Shaping a nanobody to an archaeal nuclease domain

An exposed phenylalanine lies on a strand of this target, offering a broad, water-avoiding ring at a site that also includes a helix rich in arginine and histidine and several charged loops. The target is an archaeal Phage-Barnase-EndoU-ColicinE5/D-RelE like nuclease 2 domain-containing protein, and the binder is a nanobody, numbered sequentially rather than by an antibody convention. Every structure and binding outcome here is a prediction, with no experimental measurement behind it.

Target sequence: MTYIFEITDKNKKKIHLTTERLKHIQRHPRMHDPIENIKDALKNPLTIRIEDDESVLYFYKEFKQMPQSERYLLVSVKYLKEEGFVVTSFFTNRITGETWKTK

Starting binder: QVQLQESGGGVVGPGGSLRLACAFSGRSISDYLMAWFRQTPGEERDFVAAIFGLNDVTSYGDFVEGRFTITRDNAKNTVNLQMNFLKPEDTADYYCAAEDLDIEADDEDYWGQGTQVTVSS

This is the structural model for those sequences.
Amino acid sequence: MTYIFEITDKNKKKIHLTTERLKHIQRHPRMHDPIENIKDALKNPLTIRIEDDESVLYFYKEFKQMPQSERYLLVSVKYLKEEGFVVTSFFTNRITGETWKTK
Amino acid sequence: QVQLQESGGGVVGPGGSLRLACAFSGRSISDYLMAWFRQTPGEERDFVAAIFGLNDVTSYGDFVEGRFTITRDNAKNTVNLQMNFLKPEDTADYYCAAEDLDIEADDEDYWGQGTQVTVSS
């Protein structure tokens, strides 16, 4: 497993993006050079959302220069004990899930 | 074993509509990012649409221009692509794909065998 980056999220947990995940992410529109946008969303999210899987958080960041249909960057992160891994990232038109609150 | 089976392709005139379906078997569709891609001979696969998460977060390729809608039915374990206002340039083989969201999964996605869409002028 080769990491593209490692950063610390707002909860002081390390988040990794792997080479394998980056390849999948780059298949989405406007995700050719996504690394700085992903880092920005992880550090300065508009909102963090959660679904039924409590180990996965959804970081959303608004990019107002993007068309309405793709206004939000989603970065989904799965946490395993002390660290998180980016699962996927793409631009989308809506924010879903429940607002996540620090436990 | 994970298996994907596309259906719903065919021949239609410009401006027409088709609805593609992808039956997913072996595991629950909710554990995957589900996507549609398309391919013409000699070209790389083009991203069409994806659907992710329990609340159906979606993404679309630029060429879709609001004409296609991806949906899924977790109870039926299917993903659908509603295609409206079809153009000749939408002619392609359309593939359903499932990306395993497990961090420890291998690099390979699961793919269906494809369904041909032909938009004749």

That phenylalanine is Phe90. The binder covers it with Leu33 from CDR1 and with Phe52, Val57 and Ser59 from CDR2, while CDR3 reaches the target's helix at Arg21, His24 and Arg27. Each trial makes one or more swaps in the current lead, the best design so far.

Trial 1 makes Phe52Trp/Leu54His/Ser59Arg/Asp107Asn, which our model suggests greatly hinders recognition of the target. The binder's Phe52 and Ser59 both rest against target Phe90, so bulkier tryptophan and arginine may crowd that surface. The variant cannot be placed reliably, however, and no single swap can be blamed.

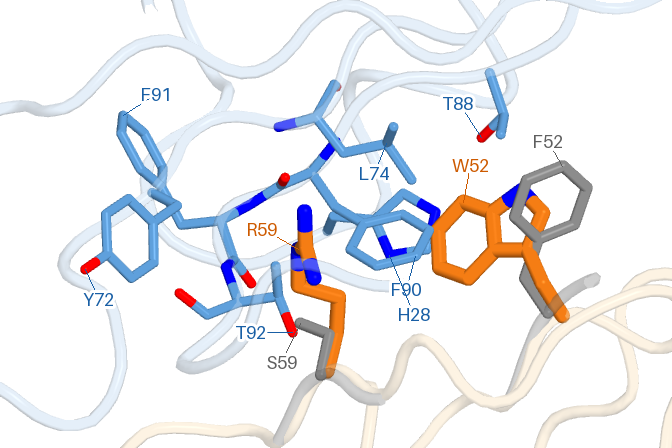
Phe52Trp and Ser59Arg laid onto the earlier pose near target Leu74, Thr88 and Phe90, with old side chains gray, new ones orange and target residues blue. Dashes in these pictures mark polar contacts in a single prediction; the description keeps to bonds found in a majority of the models.

In trial 2, Leu33Glu is predicted to bind about as well as the current lead. Leucine in CDR1 packs against target His28, Thr88 and Phe90, whereas glutamate hydrogen-bonds to His28 and Thr88. This patch offers polar groups as well as carbon surface, so the new bonds plausibly repay the lost packing.

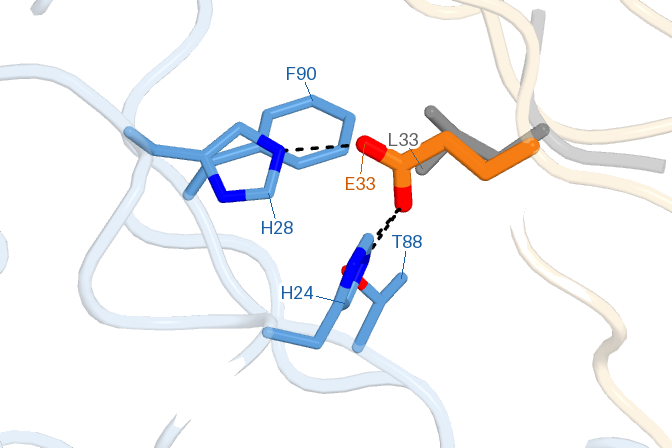
Leu33Glu with target His24, His28, Thr88 and Phe90.

If trial 3's Glu104Gly were made, binding would probably be much the same. Both residues at this CDR3 position merely graze target Met1, which suggests that the glutamate has little to contribute in this design.

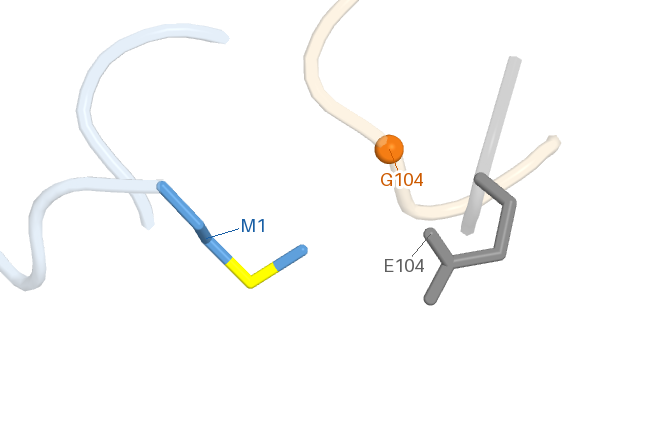
Glu104Gly with target Met1.

Trial 4 builds Asp100Glu/Asp107Ser, a variant predicted to be neither stronger nor weaker. In CDR3, Glu100 gains a backbone hydrogen bond to target Arg21. Ser107 removes a negative charge beside target Glu20 and also bonds to Arg21, but gives up a backbone bond to His24. The gains and losses appear to cancel.

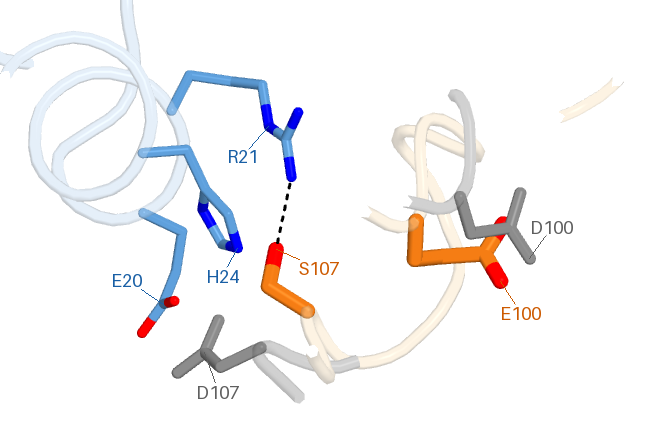
Asp107Ser and Asp100Glu with target Glu20, Arg21 and His24.

Trial 5 makes Gly53Asp/Ser59Asn/Asp100Asn/Asp109Asn, and the model suggests a severe loss of recognition. No dependable complex emerges, so we can only reason from the old contacts. The binder's Asp53 would bring an acid near target Glu51, while Asn109 cannot keep aspartate's salt bridge to target Arg27. Either could contribute.

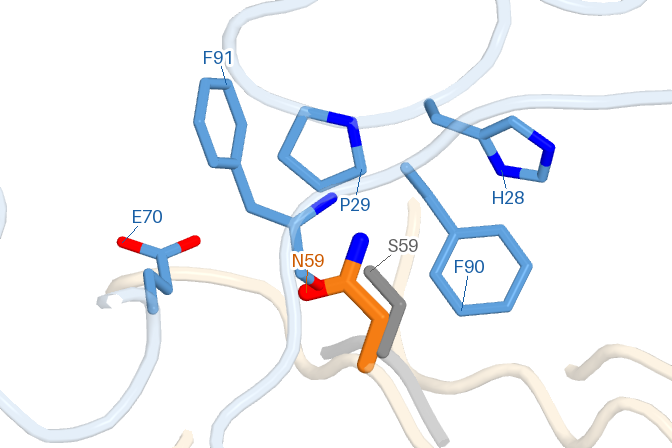
Ser59Asn with target His28, Pro29, Phe90 and Phe91.

Trial 6's Asp106Glu gives roughly equivalent predicted binding. Neither acid at this CDR3 position holds a lasting contact with the target, so lengthening the side chain has little to act on.

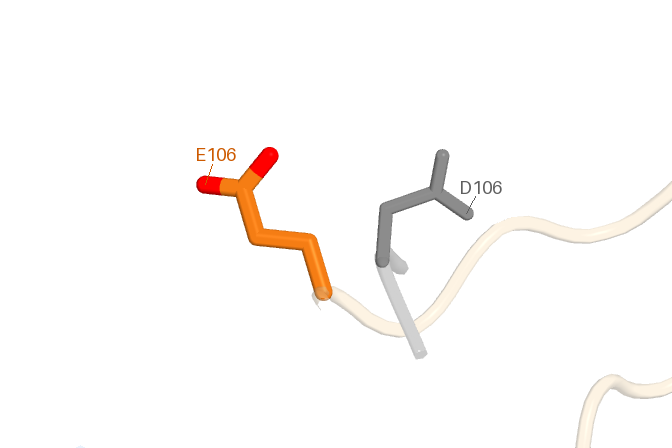
Asp106Glu, with no target residue close enough to draw.

With trial 7's Ser28Asn/Tyr32Phe/Leu54Ser/Asp109Glu, binding would probably be little changed. The CDR1 swaps lie off the interface. Ser54 adds hydrogen bonds to target Glu51 and Asp52, but its neighbour Asn55 loses its own bonds to Glu51. Glu109 keeps the salt bridge to target Arg27 while releasing His24. Polar contacts seem to be redistributed without net benefit, and the starting design remains the current lead.

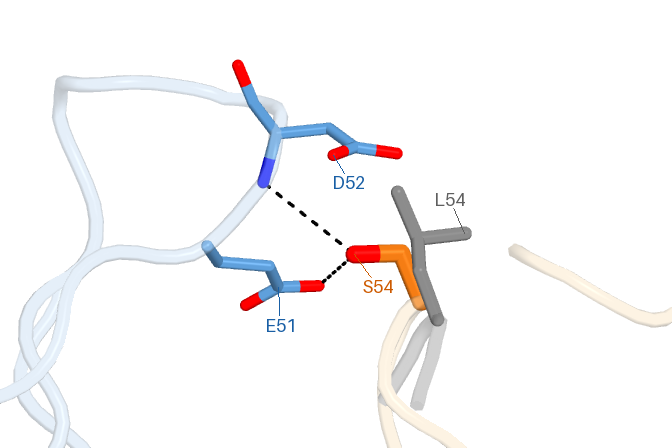
Leu54Ser with target Glu51 and Asp52.

Trial 8 builds Leu33Asn/Phe52Thr/Thr58Asn/Glu99Leu, predicted to be by far the weaker binder. Small polar residues replace the leucine and phenylalanine covering target Thr88 and Phe90, and Leu99 cannot form a salt bridge with target Arg21. Lost hydrophobic cover is a reasonable suspect, but the variant's position is too uncertain to check this.

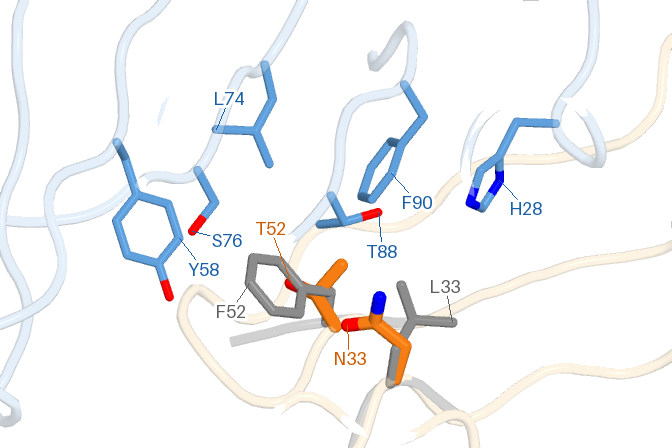
Phe52Thr and Leu33Asn laid onto the earlier pose near target His28, Tyr58, Thr88 and Phe90.

Trial 9 makes Ile103Val/Asp107Leu, which the model suggests enhances recognition. In CDR3, Val103 stays against target Lys78 and Phe85 and trades Leu80 for Val87. Leu107 replaces an acid beside target Glu20 with a nonpolar side chain lying against Arg21 and His24. Serine also removed that charge, in trial 4, without a net gain, so the new packing may matter, although the swaps are not separated. Both enter the current lead.

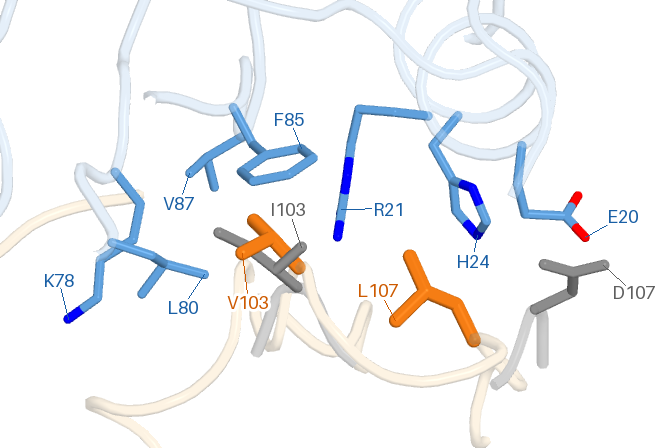
Ile103Val and Asp107Leu with target Glu20, Arg21, His24, Lys78, Phe85 and Val87.

In trial 10, Asn55Gly produces tighter predicted binding than the current lead. The CDR2 asparagine hydrogen-bonds to target Glu51 and packs against Glu51 and Thr96. Glycine gives up those side-chain contacts, yet its backbone now bonds to Glu51 while keeping hold of target Arg94. Glycine permits backbone angles that other residues resist, which may let the loop settle more comfortably. This swap is kept and, being made alone, can take the credit.

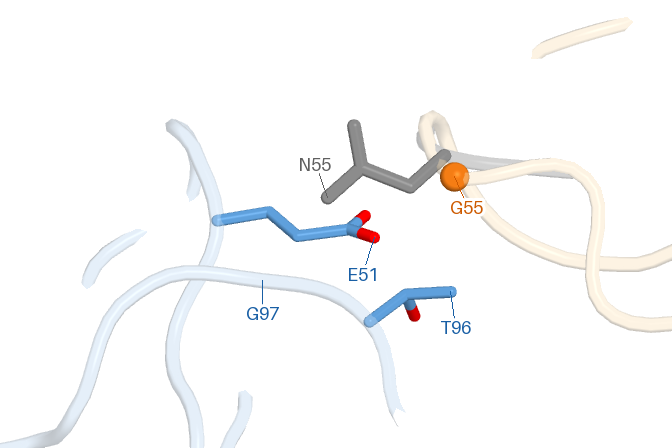
Asn55Gly with target Glu51, Thr96 and Gly97.

If trial 11's Phe52Leu/Gly53Asn/Leu54Asn/Asp109Gln were made, binding would probably be badly compromised. The binder's Phe52 spans the target's strands from Tyr58 to Phe90, but Leu52 retains only Tyr58. Asn53 finds no lasting partner, Asn54 leaves target Asp52, and Gln109 reduces the Arg27 salt bridge to a hydrogen bond. The binder's Gly55 also loses Glu51, suggesting that CDR2 as a whole sits less well.

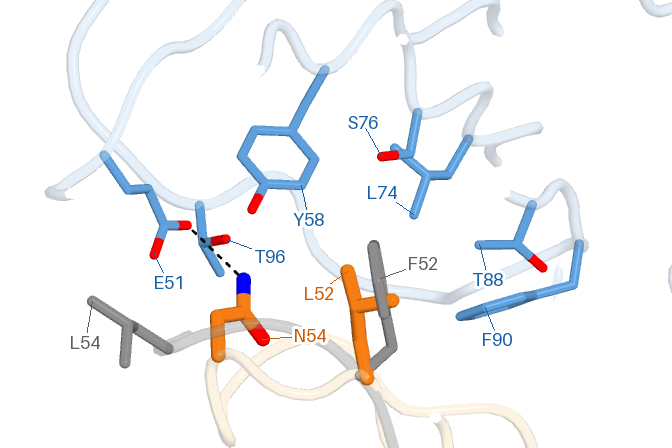
Phe52Leu and Leu54Asn with target Glu51, Tyr58, Leu74, Thr88 and Phe90.

Trial 12 builds Ala50Met/Phe52Tyr/Leu54Phe/Leu101Phe, predicted to be much the weaker binder. Locally, the larger residues look acceptable. Met50 reaches target His28 and Phe90, Tyr52 adds a hydrogen bond to target Ser76, and the new phenylalanines keep the leucines' partners. Elsewhere, the binder's Phe47 and Ser59 lose His28, and its Glu99 loses the salt bridge to Arg21. Added bulk may displace the binder, though the contacts do not fully explain so large a drop.

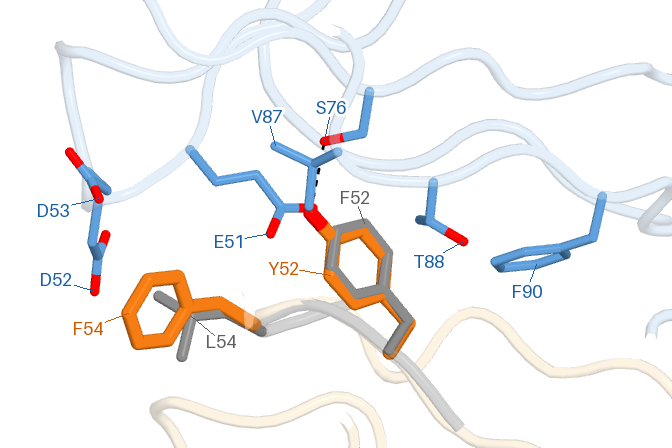
Phe52Tyr and Leu54Phe with target Glu51, Asp52, Ser76, Thr88 and Phe90.

Trial 13 makes Phe52Ile/Glu99Tyr, and the model suggests that recognition suffers greatly. Of the broad patch that phenylalanine covers, Ile52 touches only target Phe90. Tyr99 still lies against target His24 but has no charge to pair with Arg21. Packing and charge pairing weaken together, so we cannot assign the loss to either swap.

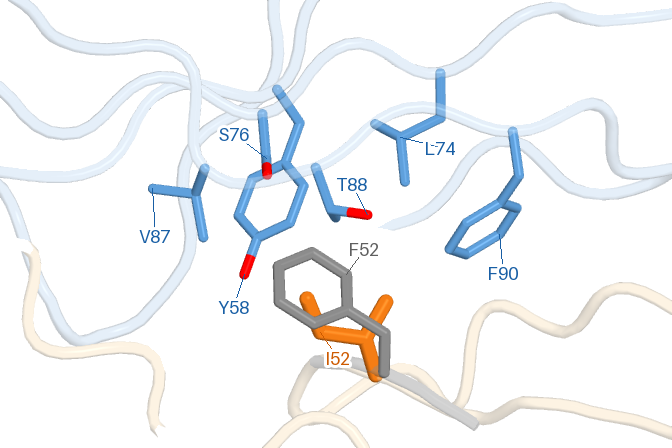
Phe52Ile with target Tyr58, Leu74, Ser76, Thr88 and Phe90.

In trial 14, Leu33Glu/Phe52Ile/Glu104Gly/Asp106Glu produces tighter predicted binding. Glu33 hydrogen-bonds to target His24, His28 and Thr88, Ile52 packs against target Leu74 and Phe90, and the backbones of Gly104 and Glu106 both engage target Arg21. Notice that Ile52 was part of a large loss in trial 13, while each of the other swaps was neutral in the starting design. Their value evidently depends on their surroundings, and perhaps the polar anchoring here compensates for the smaller residue at 52. The whole set joins the current lead.

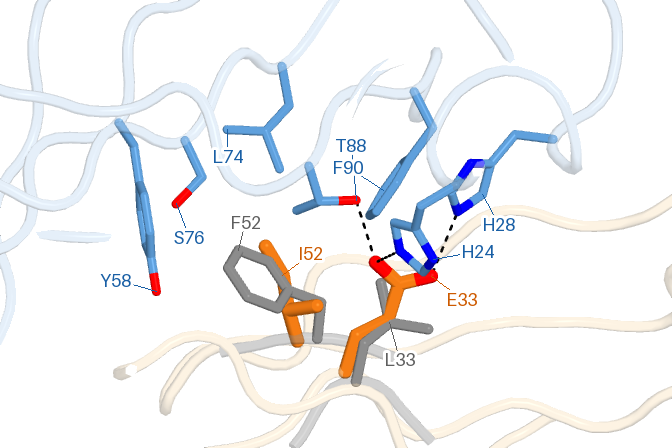
Phe52Ile and Leu33Glu with target His24, His28, Leu74, Thr88 and Phe90.

With trial 15's Ala50Asp/Gly53Leu/Leu101Met/Asp102Ser, binding would probably be severely impaired. Asp50 gains a hydrogen bond to target His28, but Leu53 makes no stable contact, and the binder's residues 54 and 55 lose their backbone bonds to Glu51. In CDR3, Met101 only brushes target Val87 and Thr88, where leucine packed, and Ser102 forfeits a salt bridge to target Lys78. Both loops appear to lose their grip.

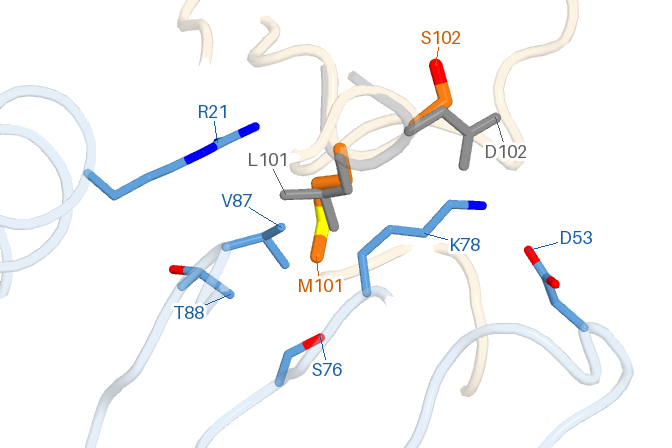
Leu101Met and Asp102Ser with target Lys78, Val87 and Thr88.

Trial 16 builds Ile52Ala/Glu106Tyr, predicted to be a far weaker binder. Alanine is probably too short to cover target Leu74 and Phe90 as isoleucine does, and tyrosine might disturb the CDR3 backbone bond to target Arg21. The model finds no convincing placement, so both explanations remain tentative.

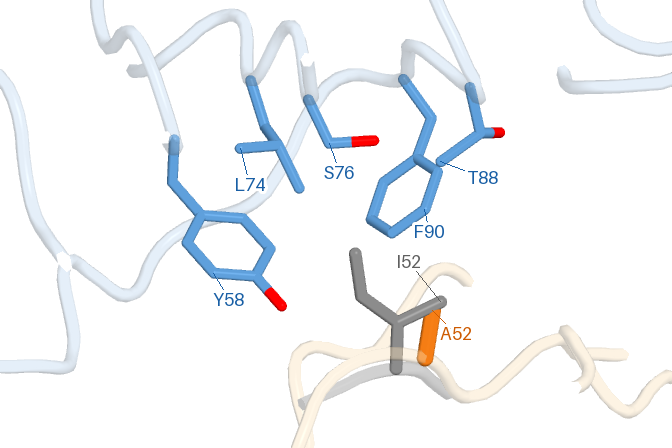
Ile52Ala with target Tyr58, Leu74, Thr88 and Phe90.

Trial 17 makes Asp56Ser/Val57Thr/Gly104Glu/Leu107Gly, which the model suggests strongly hinders recognition. Thr57 keeps target Leu74 and Phe90 and bonds to Thr96, but the binder's residues 55 and 56 lose their backbone bonds to Arg94. Glu104 gives up its bond to target Arg21, and Gly107 abandons leucine's packing on Glu20, Arg21 and His24. Loosening at both the loop and the helix of the target plausibly explains the decline.

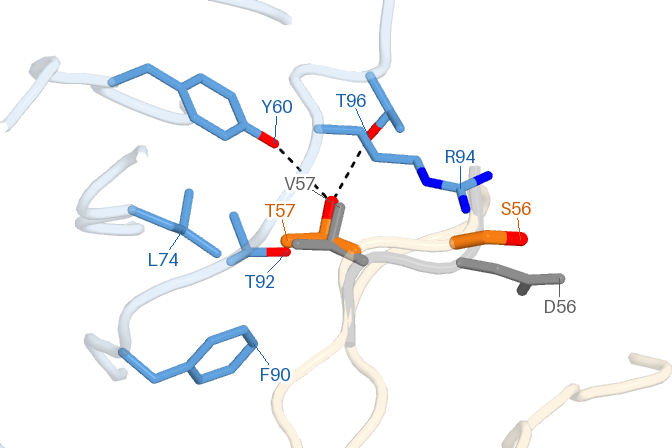
Val57Thr and Asp56Ser with target Leu74, Phe90, Arg94 and Thr96.

In trial 18, Asp56Gly/Glu99Phe/Asp100Glu/Glu106Asp produces tighter predicted binding. Gly56 and Glu100 preserve backbone bonds to target Arg94 and Arg21, respectively, while the restored Asp106 drops out of contact. Phe99 surrenders the Arg21 salt bridge but packs against target His24 and Arg27, whose flat groups suit an aromatic ring. The bridge is therefore dispensable here. Since Tyr99 belonged to a much weaker variant, the ring's value may depend on its setting, and it cannot be credited alone. This variant becomes the current lead.

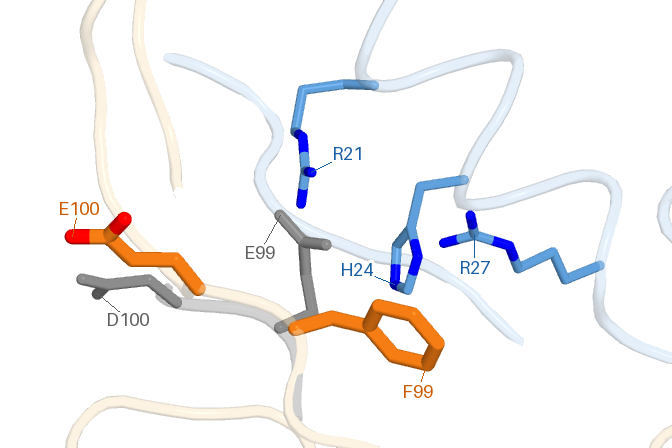
Glu99Phe and Asp100Glu with target Arg21, His24 and Arg27.

If trial 19's Gly53Arg/Asp109Glu were made, binding would probably be compromised. Arg53 forms a salt bridge with target Asp52, and Glu109 forms one with target Arg27. However, the binder's Ile52, Leu54 and Val57 lose packing on Thr88, Asp52 and Leu74, respectively. Exposed salt bridges compete with water and may not repay a less snug CDR2.

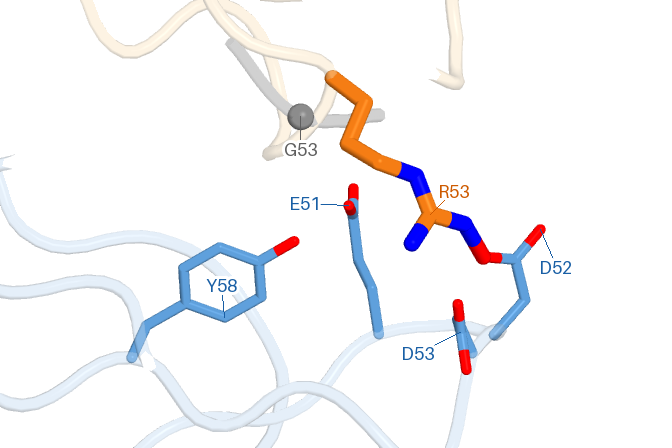
Gly53Arg with target Glu51, Asp52, Asp53 and Tyr58.

The best design overall is that of trial 18, with a confidently modelled interface and far better predicted binding than the start. It carries Leu33Glu/Phe52Ile/Asn55Gly/Asp56Gly/Glu99Phe/Asp100Glu/Ile103Val/Glu104Gly/Asp107Leu.

Final binder: QVQLQESGGGVVGPGGSLRLACAFSGRSISDYEMAWFRQTPGEERDFVAAIIGLGGVTSYGDFVEGRFTITRDNAKNTVNLQMNFLKPEDTADYYCAAFELDVGADLEDYWGQGTQVTVSS

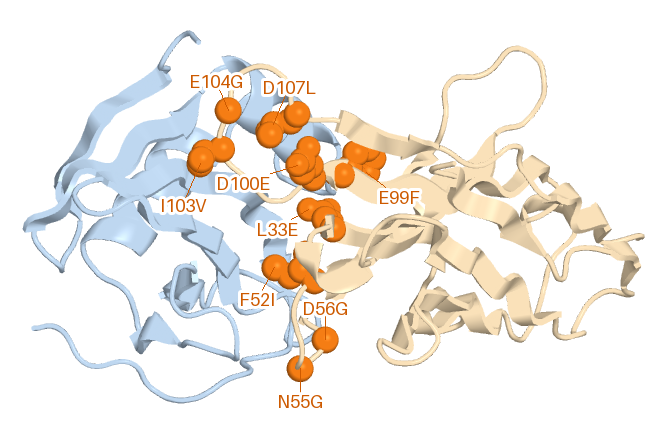
The whole final complex, with the target pale blue, the binder pale orange and side chains that differ from the start as orange spheres.

On the target's strands, the predictions favor hydrophobic cover. Binder Ile52 and Val57 lie over Tyr58, Leu74 and Phe90, Leu101 over Val87 and Thr88, and Val103 over Leu80 and Phe85, with Asp102 pairing with Lys78 alongside. Toward the target's loops they favor backbone hydrogen bonds, with glycines at binder positions 55 and 56 holding Glu51 and Arg94. Around the helix they favor a mixture: Glu33 bonding to His24, His28 and Thr88, Phe99 against His24 and Arg27, and the backbone of residue 100 engaging Arg21. Leucine at 107 accompanies an improvement, although it has no steady contact in the final model. The binder's framework adds Phe47 against His28 and Pro29, and Asp62 paired with Arg30.

The predictions disfavor very small residues at binder position 52, added bulk at several CDR2 positions at once, and replacement of Gly53, although all of these were tried only alongside other swaps. Above all, they caution against gaining a hydrogen bond or salt bridge at the cost of the packing and backbone contacts that seat CDR2.